Substitutions in a minibinder designed against Spo0A

The starting design was a helical, 85-residue minibinder that lay against the bacterial sporulation initiation factor Spo0A mainly through its first two helices. All structures and binding outcomes described here were computed, and none was measured experimentally.

Target sequence: MNQFKKILKKIAKKEGIRVEDVYREMQTAIDAGYYNPDPSIQAAWEKIPLACGKPKPEDVIAYCVKQIKI

Starting design: MNKDVEKILEAIIEGYYKQEKNPVVRRRVFRIFFEVLPESLGVSPSTEEKVLKELDEILKNASDYEELKESFKSFDKIVELLEEQ

Predicted structure:
């Protein structure tokens, strides 16, 4: 969490917006993809470990990083 | 490469392009996701520069999702650059 927040702060500085705006825009885009009814896309989302609720930016990025390194 | 990463990113992009019609906002969201990944992976500055250059080419050449979909070869290149680390 703290490392992810530091990364978002760096990106927010580059983009000239608040870190809260970066997180919100990421979540909005994730939501748009999460509620896609295509069964193959839903199957991909089910592989992301979630503690509770819908995927958060940190969940999605951690999963992508893990898969890229494998 | 694991296809699950590609499916997740494609789902995000496709869903957002159907929802958000402002091209400036769409481009910013794309850039954010592809800036976060190299930072999270800890790639070299040289690799990060290559990823951002490919992202700029994708966004320059595609004005809507249909054109972006045809440019998915460039998405694969970005993923390949990230995997080289």
């Amino acid at each position: 969490m703290n490392q992810f927040k530091k990364i978002l702060k760096k990106i927010a500085k580059k983009e000239g917006i608040r870190v809260e705006d970066v997180y919100r825009e990421m979540q909005t885009a994730i939501d748009a993809g999460y509620y896609n009814p295509d069964p193959s896309i839903q199957a991909a989302w089910e592989k992301i470990p979630l503690a509770c609720g819908k995927p958060k930016p940190e969940d999605v990025i951690a999963y992508c990083v893990k898969q890229i390194k494998i | 490469m694991n296809k699950d990463v590609e499916k997740i990113l494609e789902a995000i992009i496709e869903g957002y392009y159907k929802q958000e019609k402002n091209p400036v906002v769409r481009r910013r969201v794309f850039r954010i996701f592809f800036e976060v990944l190299p930072e999270s992976l800890g790639v070299s500055p040289s690799t990060e520069e290559k990823v951002l250059k490919e992202l700029d080419e994708i966004l320059k050449n595609a004005s809507d999702y249909e054109e972006l979909k045809e440019s998915f070869k460039s998405f694969d290149k970005i993923v390949e650059l990230l995997e080289e680390q």

On the binder's first helix, Ile8 and Ile12 met a nonpolar surface around target Trp45. On the second, Ile32, Phe33 and Val36 gathered around target Met26, while nearby charged residues paired with target Lys10, Lys14, Glu15 and Glu25. Each round altered the current lead, initially this design, and substitutions were carried forward only where stated.

Round 1. Glutamate 39, which touched target Ile7 and formed salt bridges with Lys10 and Lys14 from the second helix, was changed to glutamine. Predicted binding was about the same. Gln39 kept only the Ile7 contact, suggesting that these salt bridges contributed little net benefit.

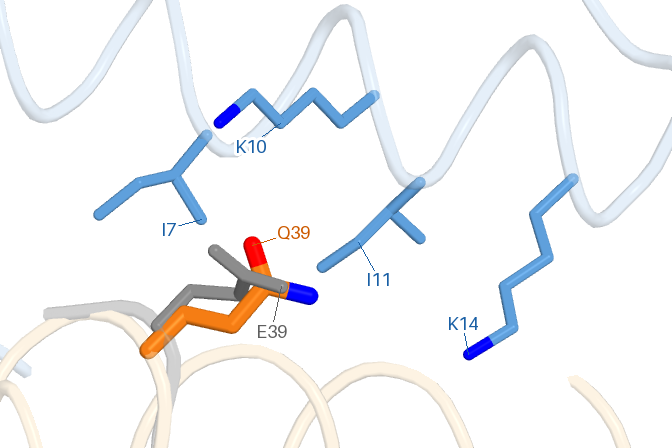
Glutamate 39 (old side chain, gray) to glutamine (new, orange), with target Ile7, Lys10 and Lys14 (blue). Throughout, dashed lines are the polar contacts of just the one model drawn; the text counts only contacts that most of the models share.

Round 2. Isoleucine 12 to valine, valine 36 to arginine and leucine 37 to threonine were combined. Ile12 had touched target Ala29, Ile30 and Trp45; the others shared target Ile61, with Val36 also reaching Met26. The calculation disfavored the set. Val12 kept its partners, but Arg36 and Thr37 left Ile61, and the arginine approached positively charged target Lys10. Lost hydrophobic packing and repulsion were plausible causes, though no substitution was isolated.

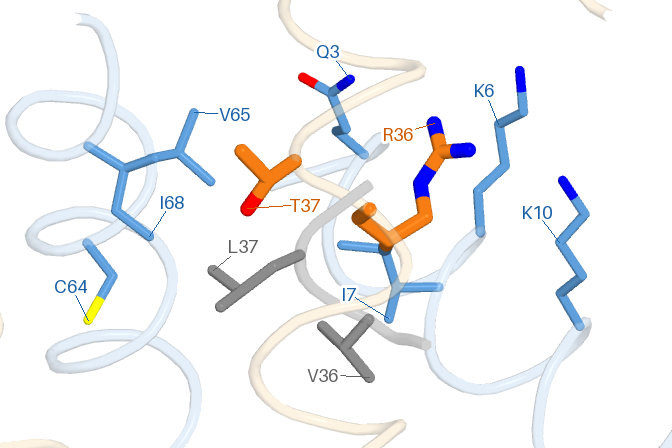
Valine 36 to arginine and leucine 37 to threonine, with target Ile7, Lys10 and Ile68.

Round 3. Isoleucine 8, seated against target Ala44, Trp45 and Ile48, was changed to leucine. The calculation showed no clear preference. Leu8 retained these neighbors and added target Tyr63, so the patch apparently accepted either aliphatic shape.

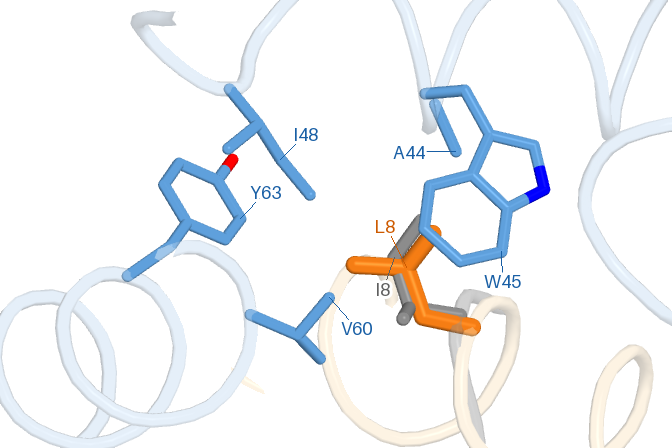
Isoleucine 8 to leucine, with target Ala44, Trp45, Ile48 and Tyr63.

Round 4. Aspartate 4 to glutamate was paired with valine 29 to alanine. Asp4 had formed a salt bridge with target Lys47 and a hydrogen bond with Tyr63; Val29 had touched target Glu25. Predicted binding hardly moved. Glu4 preserved the bridge and reached target Gln67 but lost the hydrogen bond, while Ala29 only grazed Glu25.

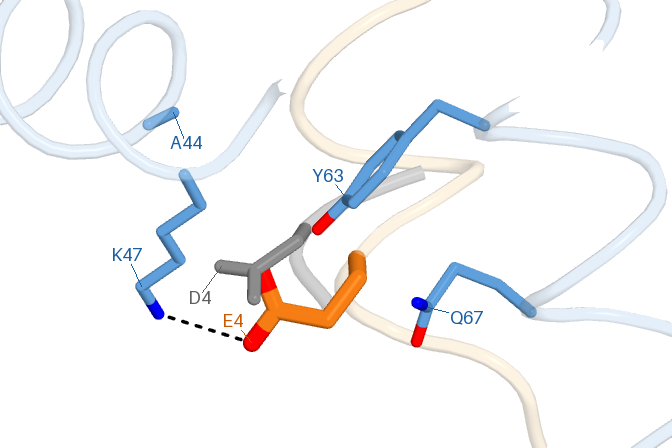
Aspartate 4 to glutamate, with target Lys47, Tyr63 and Gln67.

Round 5. Lysine 7, on the first helix beside target Ala44, was changed to valine. The variant was predicted to bind about as well. Val7 additionally met target Ile41, a gain perhaps offset by binder Ala11 parting from target Gly33.

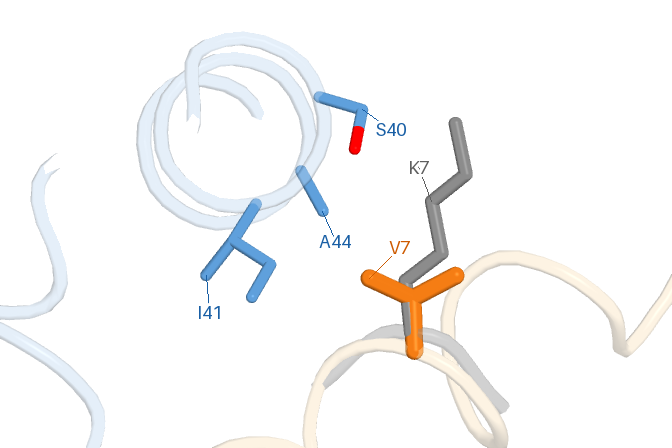
Lysine 7 to valine, with target Ile41 and Ala44.

Round 6. Glutamate 35, resting on target Ile11 near the similarly charged Glu15, was changed to lysine. The reversal was neutral in the calculation. Lys35 formed a salt bridge with Glu15 while binder Arg31 lost its own, so one pairing probably just replaced another.

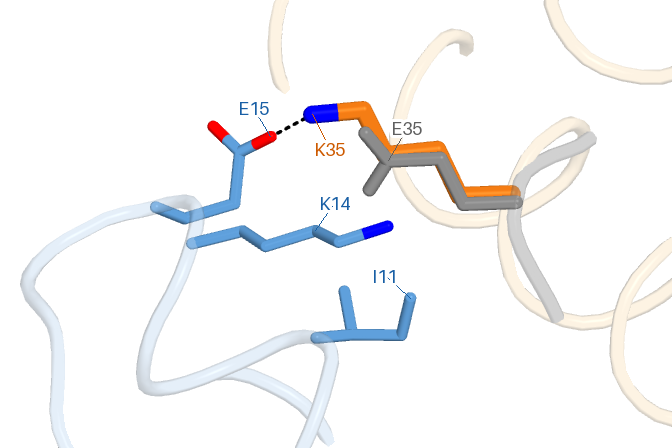
Glutamate 35 to lysine, with target Ile11, Lys14 and Glu15.

Round 7. Asparagine 2, hydrogen-bonded to target Gln67 at the start of the first helix, was changed to leucine. Predicted binding stayed level. Leu2 lay against target Ile68 instead, exchanging a polar contact for a nonpolar one.

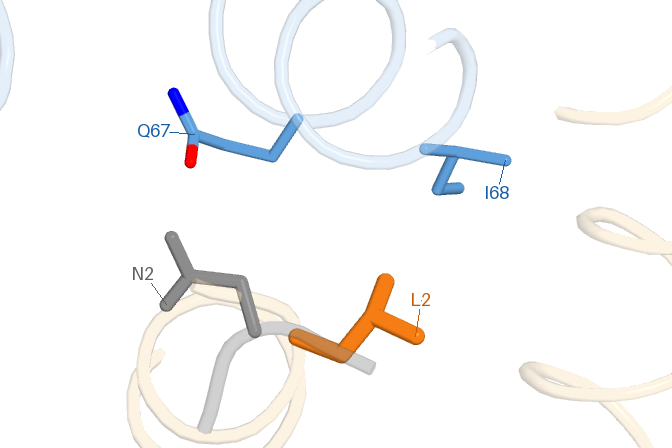
Asparagine 2 to leucine, with target Gln67 and Ile68.

Round 8. Aspartate 4, the partner of target Lys47 and Tyr63, was changed to tryptophan. The calculation was indifferent. The ring touched those residues and target Ala44 without the salt bridge or hydrogen bond, so broader packing may have compensated.

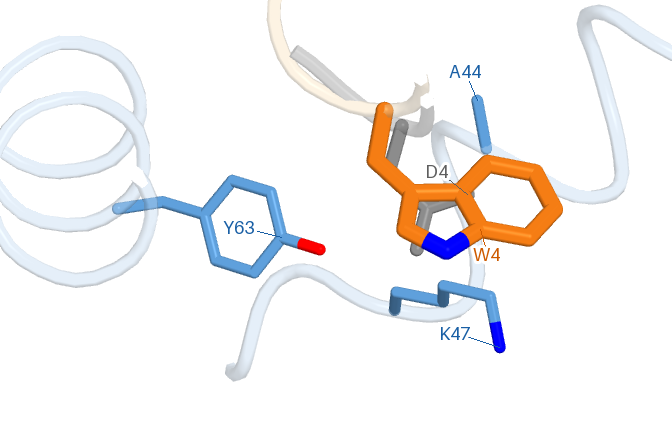
Aspartate 4 to tryptophan, with target Ala44, Lys47 and Tyr63.

Round 9. Asparagine 2, which contacted target Gln67, was changed to threonine. No appreciable change in binding was predicted. Thr2 merely brushed target Gln67 and Ile68, while binder Met1 reached target Ile70; the original hydrogen bond seemed dispensable.

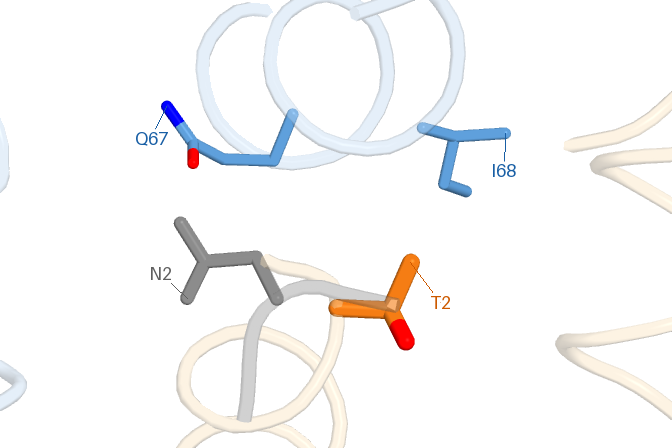
Asparagine 2 to threonine, with target Gln67 and Ile68.

Round 10. Isoleucine 12, nestled among target Ala29, Ile30 and Trp45, was changed to tyrosine. Predicted binding was comparable. Tyr12 covered Ala29 and Ile30 but not Trp45, and contacts shifted along the first helix, which apparently adjusted to the ring.

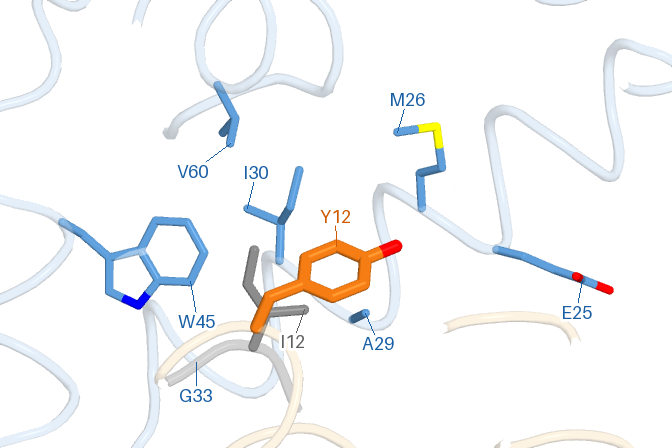
Isoleucine 12 to tyrosine, with target Ala29, Ile30 and Trp45.

Round 11. Asparagine 2, with its hydrogen bond to target Gln67, was changed to glutamine. The calculation again showed little difference. The longer amide lost the bond and only skimmed target Ile70, further evidence of a permissive position.

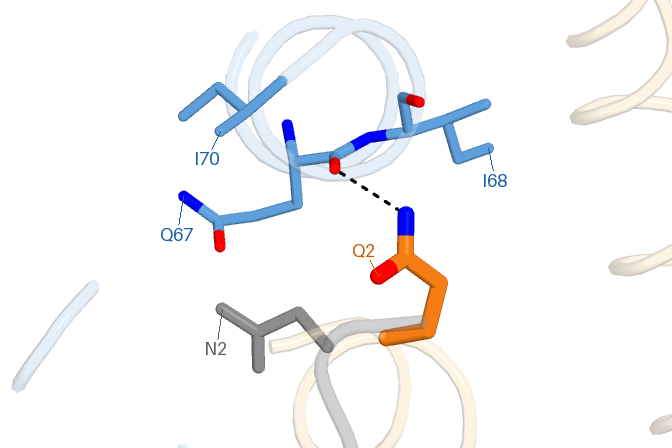
Asparagine 2 to glutamine, with target Gln67, Ile68 and Ile70.

Round 12. Glutamine 19 to glycine accompanied arginine 28 to tyrosine. Gln19 had scarcely reached target Ala32, whereas Arg28 formed a salt bridge with target Glu25. The pair was predicted to weaken binding. Tyr28 turned to target Glu15 and Ile17, and Gly19 made no lasting contact. The lost bridge or glycine's tendency to destabilize helices could have been responsible.

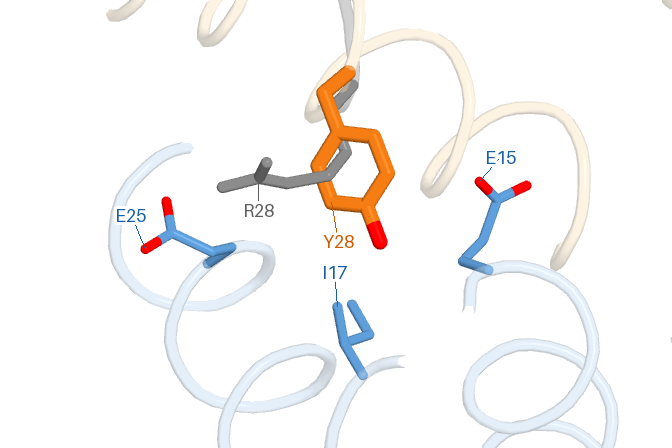
Arginine 28 to tyrosine, with target Glu15, Ile17 and Glu25.

Round 13. Glutamate 14 to threonine was combined with leucine 37 to tryptophan. Glu14 had grazed target Asn36 and Ile41, and Leu37 had touched target Ile61. Predicted binding was essentially unchanged. Thr14 had no consistent partner, while Trp37 settled on target Cys64 and Ile68, plausibly replacing the lost hydrophobic contact.

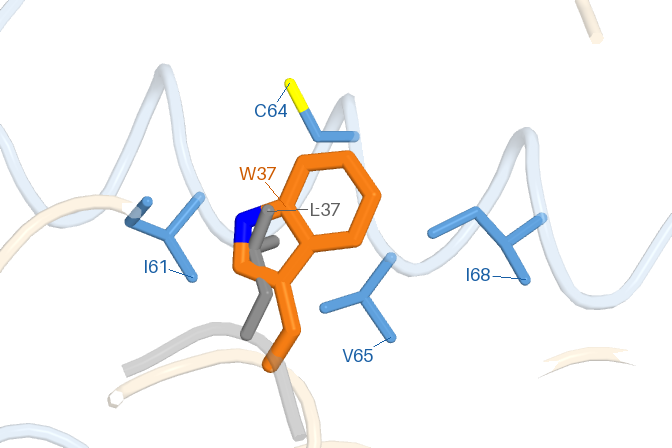
Leucine 37 to tryptophan, with target Ile61, Cys64 and Ile68.

Round 14. Tyrosine 16, lying on target Thr28 and Ala29 late in the first helix, was changed to phenylalanine. This variant was predicted to bind better and became the current lead. Phe16 had the same neighbors, so contacts did not explain the gain. Removing the hydroxyl may have lowered the cost of shielding the ring from water.

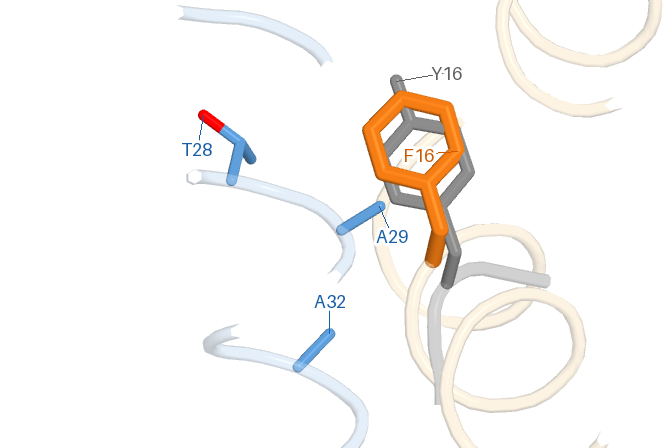
Tyrosine 16 to phenylalanine, with target Thr28, Ala29 and Ala32.

Round 15. Phenylalanine 16, spanning target Thr28 and Ala29, was changed to isoleucine. Predicted binding was weaker. Ile16 held Ala29 but lost Thr28, suggesting that a flat ring covered this stretch of helix better than a shorter, branched chain.

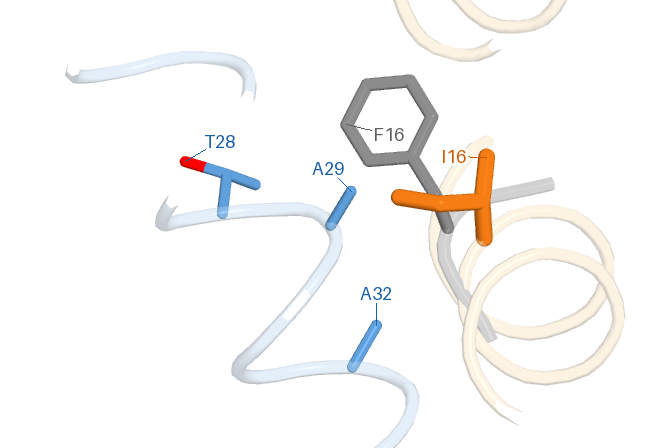
Phenylalanine 16 to isoleucine, with target Thr28, Ala29 and Ala32.

Round 16. Proline 38 to alanine, glutamate 39 to glutamine and glutamate 83 to lysine were introduced together. Only Glu39 had consistently engaged the target, at Ile7, Lys10 and Lys14. The calculation favored the combination, which became the current lead. Gln39 lay against target Ile7, Lys10 and Ile11, and Lys83, on the fourth helix, reached target Ile68. Ala38 had no stable target contact but may have steadied the second helix by restoring a backbone hydrogen-bond donor. Gln39 alone had been neutral in round 1, so the gain probably involved the other substitutions.

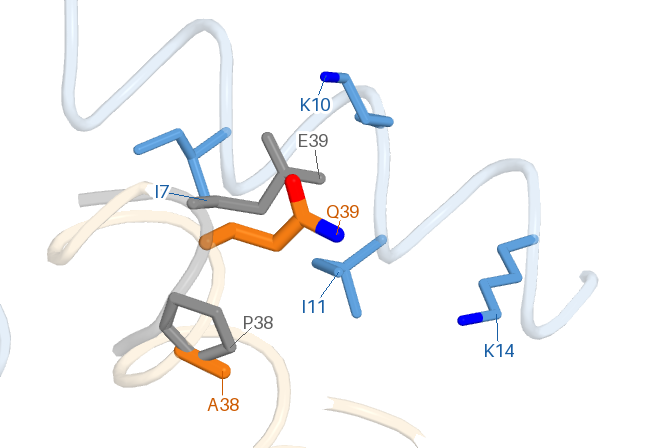
Glutamate 39 to glutamine and proline 38 to alanine, with target Ile7, Lys10 and Ile11.

Round 17. The substitutions were phenylalanine 16 to arginine, phenylalanine 33 to leucine and glutamine 39 to proline. On the target, Phe16 had covered Thr28 and Ala29; Phe33 had met Met26, Ile30 and Ile61; and Gln39 had touched Ile7, Lys10 and Ile11. The variant was predicted to bind worse. Arg16 kept its neighbors, Leu33 hardly reached Met26 and Ile61, and Pro39 retained Ile7 while gaining a backbone hydrogen bond to target Gln3. Poorer central packing, the added charge or helix disruption by proline could each have contributed.

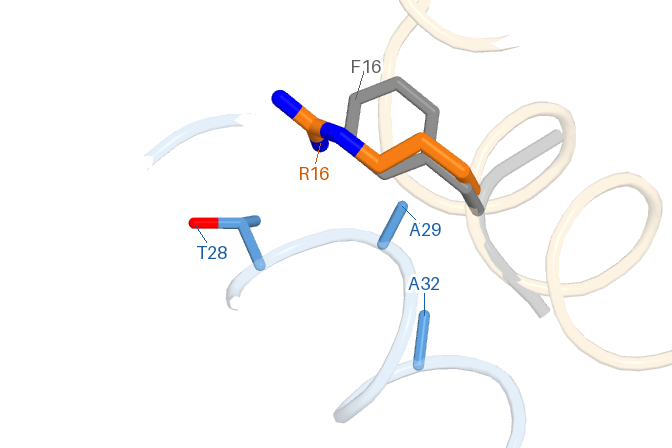
Phenylalanine 16 to arginine, with target Thr28, Ala29 and Ala32.

Round 18. Methionine 1 to serine was paired with lysine 7 to isoleucine. Met1 had lacked a regular partner, and Lys7 had touched target Ala44. Predicted binding was stronger, and both substitutions entered the current lead. Ser1 made a backbone hydrogen bond to target Gln67, binder Ile7 stayed on Ala44, and binder Gln39 gained a hydrogen bond to target Lys10. Valine at position 7 had been neutral, hinting at a role for Ser1, but neither substitution was tested alone.

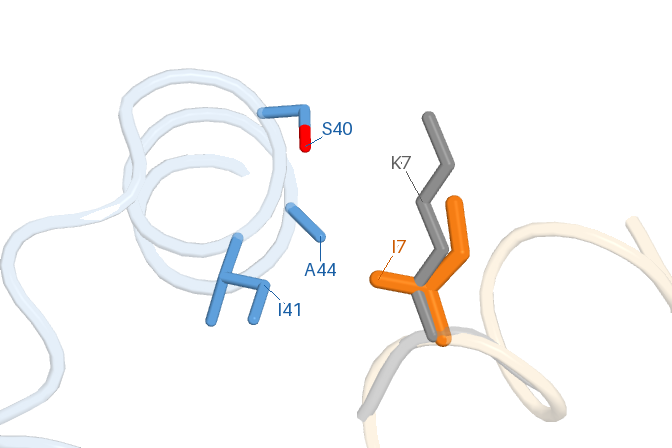
Lysine 7 to isoleucine, with target Ser40, Ile41 and Ala44.

Round 19. Isoleucine 12, still against target Ala29, Ile30 and Trp45, was changed to threonine. The calculation disfavored it. Thr12 reached only Ala29. Since tyrosine had been tolerated without touching Trp45, the likelier cause was a small polar side chain leaving Ile30 less covered.

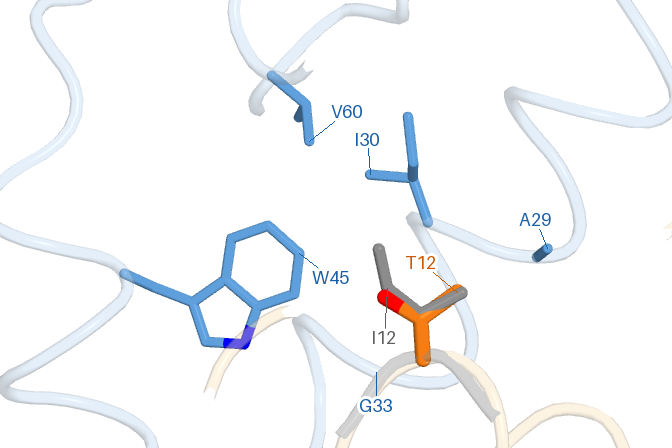
Isoleucine 12 to threonine, with target Ala29, Ile30 and Trp45.

The best design was that of round 18, which was predicted to bind far better than the starting design, with a confidently modelled interface. It carried Ser1, Ile7, Phe16, Ala38, Gln39 and Lys83.

Final design: SNKDVEIILEAIIEGFYKQEKNPVVRRRVFRIFFEVLAQSLGVSPSTEEKVLKELDEILKNASDYEELKESFKSFDKIVELLKEQ

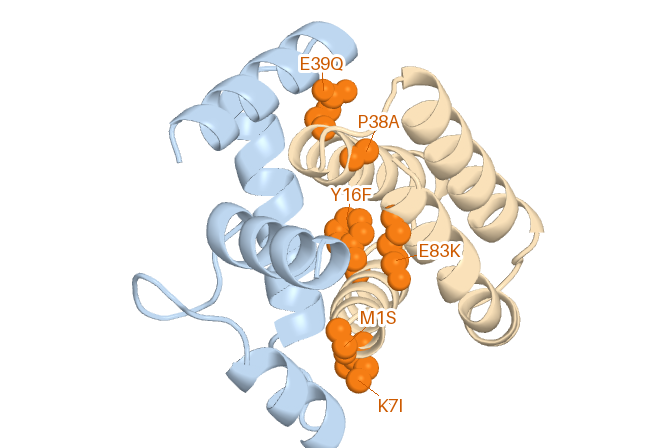
The final complex, with the target pale blue, the binder pale orange and side chains differing from the start as orange spheres.

Overall, the predictions favored broad hydrophobic coverage by the binder's first two helices. Position 8 accepted isoleucine or leucine against target Trp45, position 12 suited a sizeable, mostly nonpolar residue over target Ala29 and Ile30, and position 16 did best with phenylalanine on target Thr28 and Ala29. Binder Phe33, Val36 and Leu37 covered the patch around target Met26 and Ile61. Ala38, Gln39 and Lys83 were favored as a group, as were Ser1 and Ile7, whereas positions 2, 4 and 35 tolerated quite different chemistry.

The predictions argued against threonine at position 12 and isoleucine at 16. On the less direct evidence of combined substitutions, they also argued against shrinking Phe33, placing charged or polar residues at 16, 36 and 37, breaking the salt bridge from Arg28 to target Glu25, and introducing glycine or proline into the interface helices.